Q: What is the target, and where does the binder sit?

A: It is a bacterial YhcH/YjgK/YiaL family protein. A nanobody meets its strands and neighbouring loops and helix, mainly through CDR3. All structures and binding changes here are computed predictions, not measurements.

Q: The target sequence is: MIVDTLANRHIYQSLSPRIATALAHLATTDFSQLPVGNYPLDGDNIFVIVNDYQTKPQSTEPFEVHQKYIDVQYVVSGEEEFGYLPLADQTPSKPYFDKHDYAEFDYESNKKNASYIQLKAGMFALFFPGDMHMPGTSDSPVAVRKVVIKVKI

The starting nanobody, numbered sequentially, is: EVQLLESGGGEVQPGGSLRLSCAASGFTLGDYQMSWYRQAPGKQREWVSIINTAGYTLYAESVKGRFTISRDNAKNTLYLQMSSLRAEDTAVYYCARQEIGRYGSYSPPAFAYWGQGTLVTVKP

Computed backbone of the complex, before any changes:
Amino acid sequence: MIVDTLANRHIYQSLSPRIATALAHLATTDFSQLPVGNYPLDGDNIFVIVNDYQTKPQSTEPFEVHQKYIDVQYVVSGEEEFGYLPLADQTPSKPYFDKHDYAEFDYESNKKNASYIQLKAGMFALFFPGDMHMPGTSDSPVAVRKVVIKVKI
Amino acid sequence: EVQLLESGGGEVQPGGSLRLSCAASGFTLGDYQMSWYRQAPGKQREWVSIINTAGYTLYAESVKGRFTISRDNAKNTLYLQMSSLRAEDTAVYYCARQEIGRYGSYSPPAFAYWGQGTLVTVKP
Repeated sequence: MIVDTLANRHIYQSLSPRIATALAHLATTDFSQLPVGNYPLDGDNIFVIVNDYQTKPQSTEPFEVHQKYIDVQYVVSGEEEFGYLPLADQTPSKPYFDKHDYAEFDYESNKKNASYIQLKAGMFALFFPGDMHMPGTSDSPVAVRKVVIKVKI
Repeated sequence: EVQLLESGGGEVQPGGSLRLSCAASGFTLGDYQMSWYRQAPGKQREWVSIINTAGYTLYAESVKGRFTISRDNAKNTLYLQMSSLRAEDTAVYYCARQEIGRYGSYSPPAFAYWGQGTLVTVKP
């Protein structure tokens, strides 16, 4: 798991060409004008998801993981907290579903082992397949515009 | 049960036009971002066009200005109007329902639902 400001993106561009492409796309695009949706950037290799939502209390949200794609999560406006812990031998509450590249883990069973990090406008996080993450939370509802770039491994 | 059924494919001369249809059942088409993809023989599947729930459209550079995506929510049907067809447009065309997840959680291919495809052949 990586968390940083977009201004520091050059530190991470050697991780892979596709991560470098994703971070450059964040730096050169005005996402305030794009409608909510899923936008192909490089065929099946890189997808851009623009989403608007209100944050929710941690107790209402599950942890999730992916196996085929890396998440590059970027806050355009607003702010949120995300929970993080390493994937090990935890039991999913929703087993991995190949069509969504998605598995889910119960909050109550995992909350005490997690770290909680603030993601503010202009910050990004990288979540790899071994990174259990629970985004979209805060104590009081906050309007968030978030970009998630999915990068195929 | 979610189903997508493409139709309207066929053989056409270069410069010709076709209109593809994708009949959706088991869900309300207007509640989802919908896409057209194509796959030429021996090539990887490539995206062609999207239309989101707000009606925003986007096109692959290779089809921009020649293809138009639209939908008719009363008929629960997605369309692809193709004009100025070229040999490189020969492919099987698929419609797909896109799945984003609550916080962008679902990864591509978050196309849990695909049609069976309709063949478009542009003759020399």

Taking the best design so far as the reference, what does p.Gly104Tyr + p.Pro109Leu + p.Phe111Glu do?

A: It scores below the reference. In CDR3, Gly104's backbone hydrogen-bonds to target Lys150, while Pro109 and Phe111 rest against target Tyr69 and Phe47, respectively. The variant has no reliable pose; crowding or charge beside a ring may contribute.

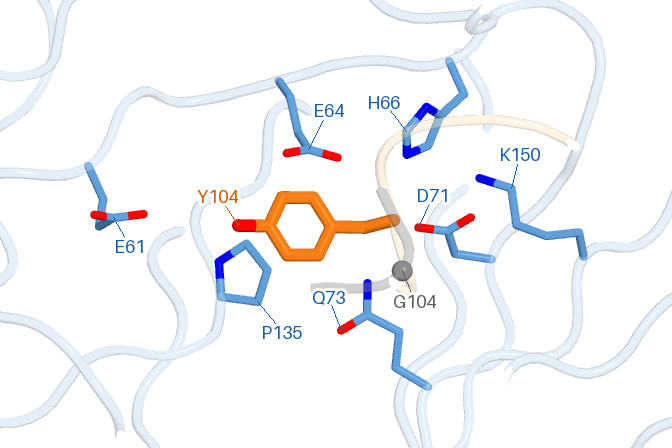
Binder p.Gly104Tyr is shown with the old residue gray, the new orange, and target residues including Glu64 and Lys150 blue. Throughout, dashed lines are the polar contacts of just the one model drawn; a bond that most other predictions lack is treated as absent in the text.

Q: And p.Arg102Tyr + p.Ser107Arg?

A: The modelled interface deteriorates. The mutations remove Arg102's salt bridge to target Glu61 and the small Ser107 side chain, which hydrogen-bonds to target Asp101 and Lys150. Any replacement contacts are uncertain.

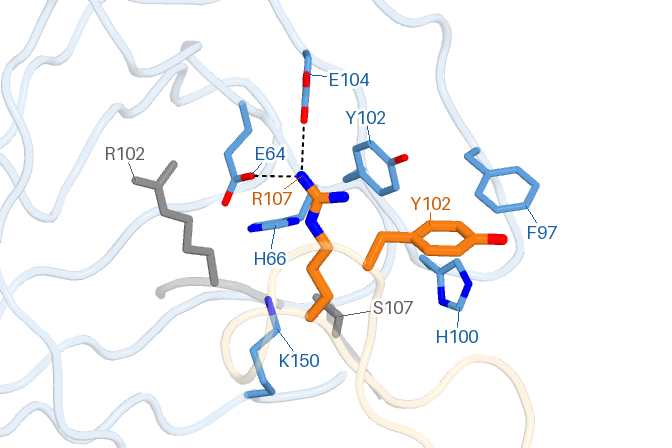
Binder p.Arg102Tyr + p.Ser107Arg appears with target His100 and Lys150.

Q: What about p.Tyr103Lys + p.Ser105Ile?

A: This design scores below the reference. Binder Tyr103 lies against target Tyr53, Pro135 and Gly136, and binder Ser105 hydrogen-bonds to target Glu64. Losing the ring and hydroxyl plausibly hurts, though the new pose is unresolved.

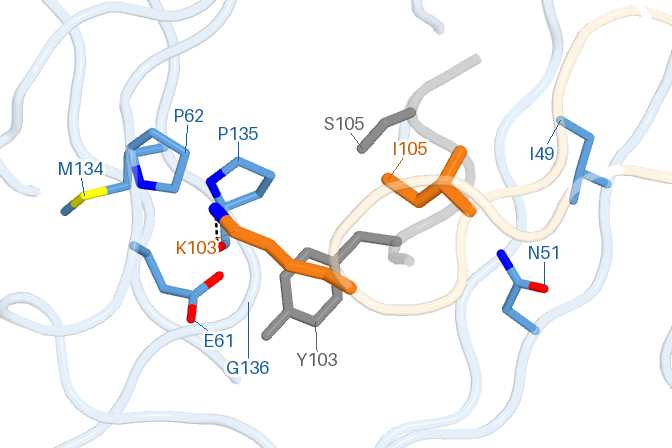
Binder p.Tyr103Lys + p.Ser105Ile appears with target Glu61 and Pro135.

Q: How does p.Ala54Asp + p.Gly101Pro fare?

A: The modelled interface improves, making this the reference. In CDR2, Asp54 gains a glancing contact with target Pro135's distant counterpart, Pro35. Where Gly101 only grazes target Asn51, proline makes a backbone hydrogen bond to it and meets target Ile49, perhaps also stiffening CDR3. Some contacts with target Gly37 and Asn38 disappear.

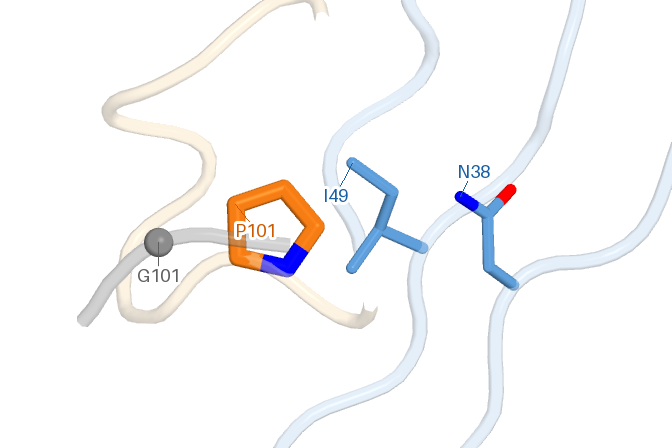
Binder p.Gly101Pro appears with target Asn38 and Ile49.

Q: And p.Leu58Trp + p.Ser105Val?

A: It scores far below the reference, without a dependable pose. CDR2's Leu58 only brushes target Tyr39, and tryptophan adds bulk there. Valine cannot reproduce Ser105's side-chain hydrogen bond to target Glu64. Either could matter.

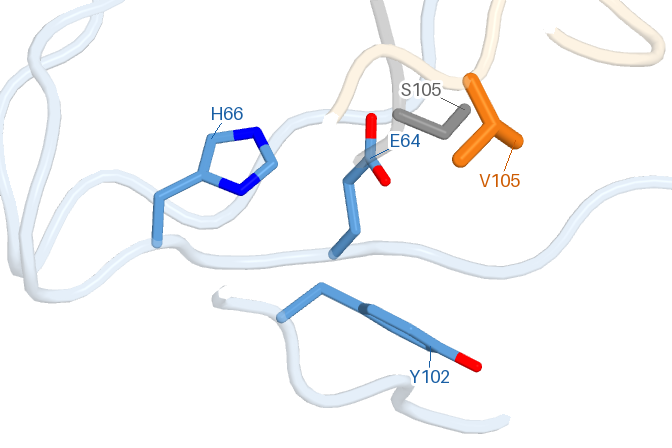
Binder p.Ser105Val appears with target Glu64, His66 and Tyr102.

Q: What comes of p.Tyr56Leu + p.Tyr103Trp + p.Pro108Met?

A: The modelled interface deteriorates sharply. CDR2's Tyr56 covers target Leu34, Pro35 and Tyr39, binder Tyr103 fits against target Tyr53 and Pro135, and binder Pro108 skims target Phe47. Reshaping them may spoil the fit, but the variant cannot be placed reliably.

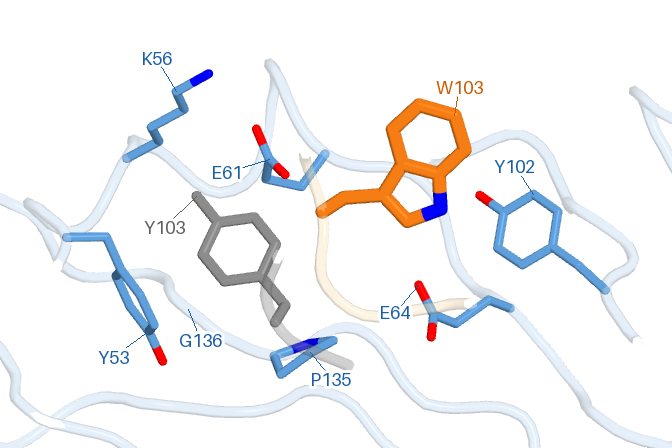
Binder p.Tyr103Trp is overlaid on the earlier pose, with target Tyr53, Glu61 and Pro135.

Q: And p.Gln98Ile + p.Ser107Gly + p.Pro109Glu?

A: This scores above the reference and replaces it. Ile98 meets target Asn38 more fully than glutamine does. Gly107 gives up serine's bonds to target Asp101 and Lys150 but keeps the backbone bond to target His100. Glu109 grazes target Lys99, whereas proline by now lacks a steady partner. Binder Tyr103 also regains a hydrogen bond to target Glu61. No mutation can take sole credit.

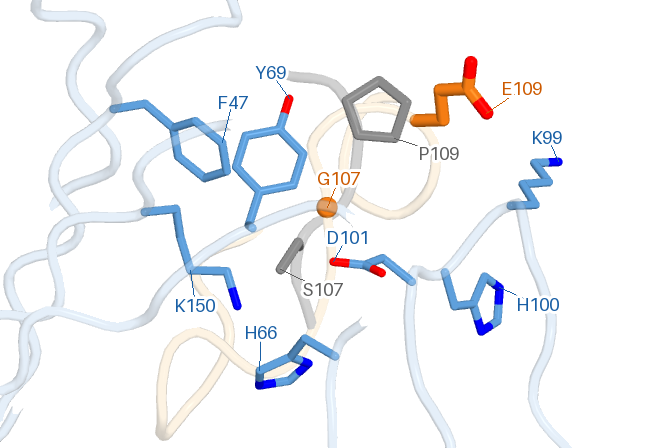
Binder p.Ser107Gly + p.Pro109Glu appears with target Lys99, His100 and Asp101.

Q: What does p.Leu29Phe + p.Ala110Gly do?

A: The modelled interface improves, and both mutations carry forward. CDR1 position 29 has no steady target contact either way. Gly110 trades alanine's contact with target His100 for a backbone hydrogen bond to target Lys99, against which binder Glu109 now settles. Glycine's flexibility may allow this, although binder Arg102 loses its backbone bond to target Asn51.

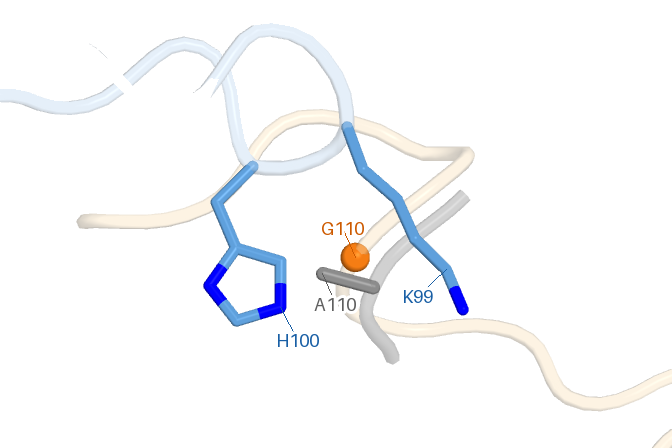
Binder p.Ala110Gly appears with target Lys99 and His100.

Q: How about p.Tyr56Trp + p.Gly110Asn?

A: It scores far below the reference. Trp56 keeps tyrosine's partners, but Asn110 bonds to target His100 instead of the Lys99 backbone. Binder Glu109 loses its packing against target Lys99, and binder Tyr103 its bond to target Glu61, suggesting a disturbed CDR3.

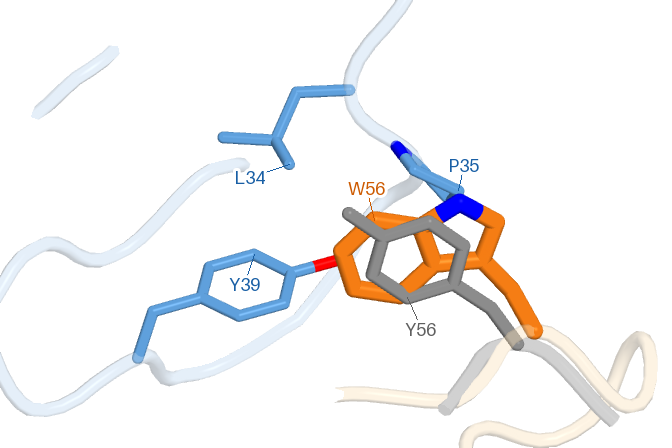
Binder p.Tyr56Trp appears with target Leu34, Pro35 and Tyr39.

Q: And p.Ile98Leu + p.Pro101Asn + p.Ser105Thr?

A: The modelled interface deteriorates greatly, leaving no trustworthy pose. The original residues engage target Asn38, Ile49 and Glu64, respectively. Asparagine lacks proline's rigidity, and threonine keeps a hydroxyl but adds a methyl that may not fit.

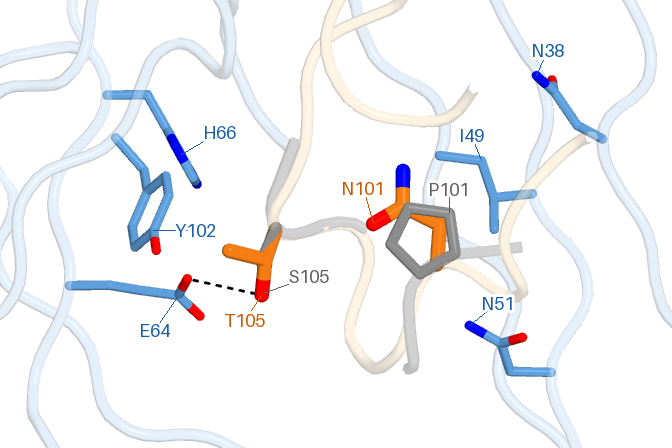
Binder p.Pro101Asn + p.Ser105Thr appears with target Ile49, Asn51 and Glu64.

Q: What about p.Glu99Tyr + p.Gly110Thr?

A: That scores below the reference. Binder position 99 keeps its backbone bond to target Asn38. Thr110 leans on target His100 and loses the bond to target Lys99, consistent with a side chain here hindering backbone pairing.

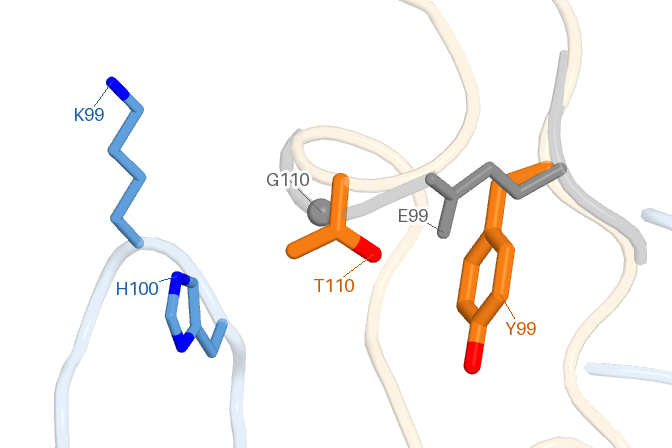
Binder p.Glu99Tyr + p.Gly110Thr appears with target Lys99 and His100.

Q: And p.Pro101Gly + p.Glu109Pro?

A: These reversions score far below the reference. Gly101 loses proline's contact with target Ile49 and its bond to target Asn51. Pro109 meets target Asn38 and Phe47, but forfeits the salt bridge Glu109 makes with target Lys68. The new packing apparently fails to compensate.

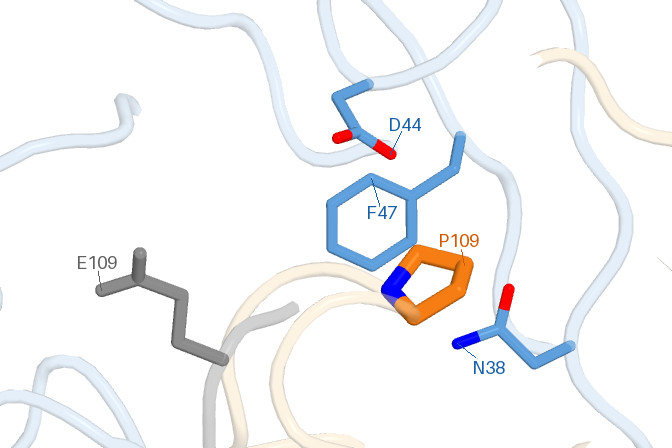
Binder p.Glu109Pro appears with target Asn38 and Phe47, the old binder overlaid on the new pose.

Q: How does p.Asn52Phe + p.Gly104Gln fare?

A: The modelled interface deteriorates severely. CDR2's Asn52 lightly touches target Pro35, Val36 and Tyr39, while binder Gly104 bonds to target Lys150. Larger residues may lack room, though no reliable pose confirms this.

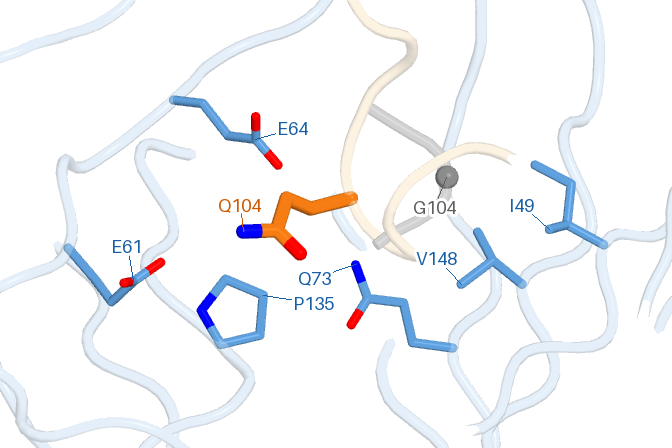
Binder p.Gly104Gln appears with target Glu64, Gln73 and Val148.

Q: And p.Ile100Phe + p.Arg102Leu + p.Gly104Met?

A: It scores far below the reference, with uncertain placement. Binder Ile100 nestles against target Val36, Gly37 and Asn51. Arg102 hydrogen-bonds to the target's Gln54 backbone, which leucine's side chain cannot do. Methionine again adds bulk at binder position 104.

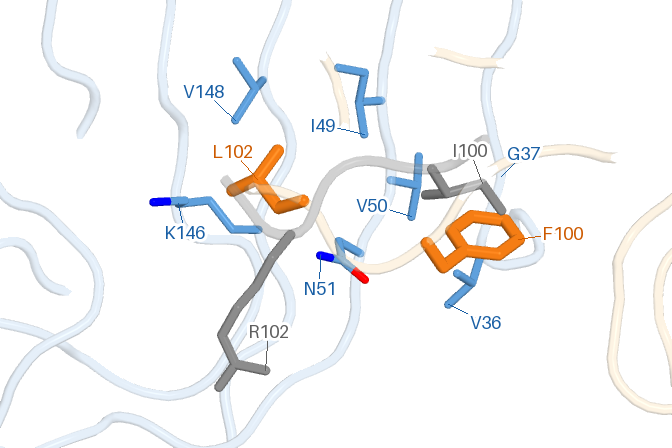
Binder p.Ile100Phe + p.Arg102Leu appears with target Val36, Gly37 and Asn51.

Q: What does p.Thr53Lys + p.Tyr103His + p.Glu109Pro do?

A: The modelled interface deteriorates markedly. CDR2 position 53 remains without a steady partner. His103 retains target Tyr53 and Glu61 but loses target Pro135 and Gly136, perhaps because its ring is smaller. Pro109 loses glutamate's contacts, and binder Gly110's backbone bond goes too.

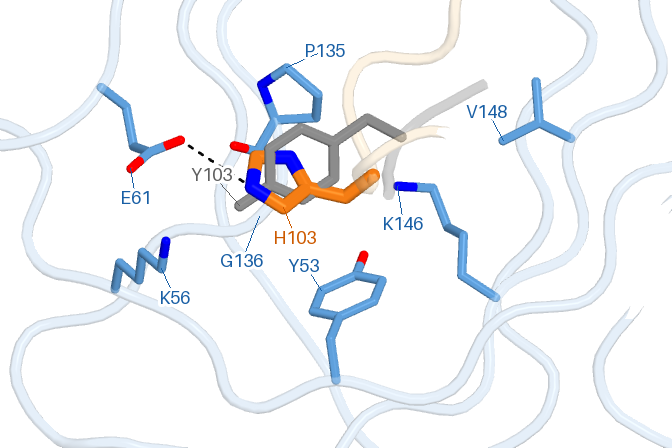
Binder p.Tyr103His appears with target Tyr53, Glu61 and Pro135.

Q: And p.Tyr56Met + p.Ile100Gln + p.Arg102His?

A: This design scores far below the reference. It removes a ring beside target Tyr39, puts a polar group by target Val36 and shortens the side chain reaching target Gln54. With the pose unresolved, the cause stays open.

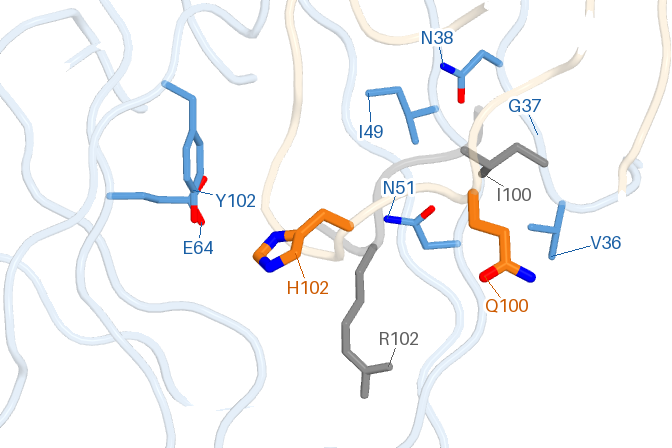
Binder p.Ile100Gln + p.Arg102His appears with target Val36, Gly37 and Asn51.

Q: What about p.Tyr56Lys + p.Glu109Ser?

A: The modelled interface deteriorates steeply. Lys56 merely grazes target Pro35, abandoning most of tyrosine's hydrophobic patch. Ser109 bonds to the target's Lys99 backbone but cannot form the salt bridge to target Lys68. Several contacts with target Asn38 vanish, although binder Arg102 regains bonds to target Asn51 and Glu61.

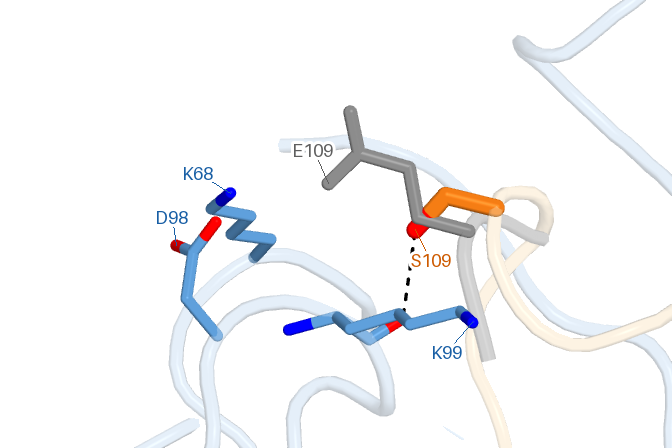
Binder p.Glu109Ser appears with target Lys68, Asp98 and Lys99.

Q: Which design is best overall?

A: The one carrying p.Leu29Phe + p.Ala54Asp + p.Gln98Ile + p.Gly101Pro + p.Ser107Gly + p.Pro109Glu + p.Ala110Gly. It scores far above the start, with a confidently predicted interface.

Its sequence is: EVQLLESGGGEVQPGGSLRLSCAASGFTFGDYQMSWYRQAPGKQREWVSIINTDGYTLYAESVKGRFTISRDNAKNTLYLQMSSLRAEDTAVYYCARIEIPRYGSYGPEGFAYWGQGTLVTVKP

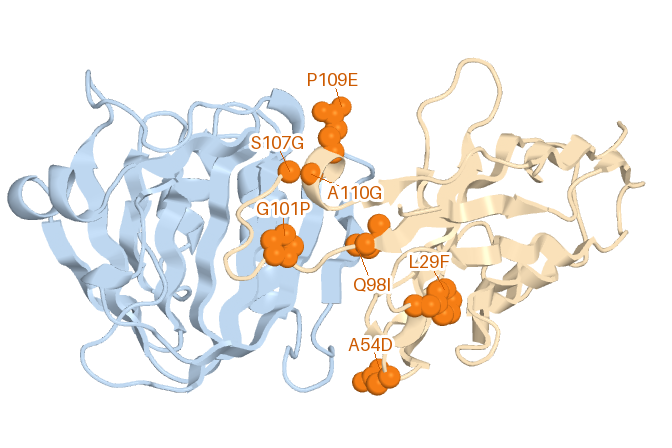
The final complex shows the target pale blue and the binder pale orange, with mutated side chains as orange spheres.

Q: What does this target want from a binder?

A: The predictions favor a closely fitted CDR3, though grouped mutations leave individual roles inferred. Hydrophobic binder Ile98, Ile100 and Pro101 cover the strands around target Asn38, Ile49 and Asn51, while the long Arg102 reaches target Gln54. Binder Tyr103 and Ser105 offer hydroxyls to target Glu61 and Glu64. Glycines at binder positions 104, 107 and 110 make backbone bonds to target Lys150, His100 and Lys99, and an acid at 109 pairs with target Lys68. In CDR2, an aromatic at 56 suits the patch around target Tyr39.

They disfavor designs that add bulk at binder positions 104 or 110, branch the side chain at 105, replace Arg102 or Tyr103, or give up Pro101 or Glu109.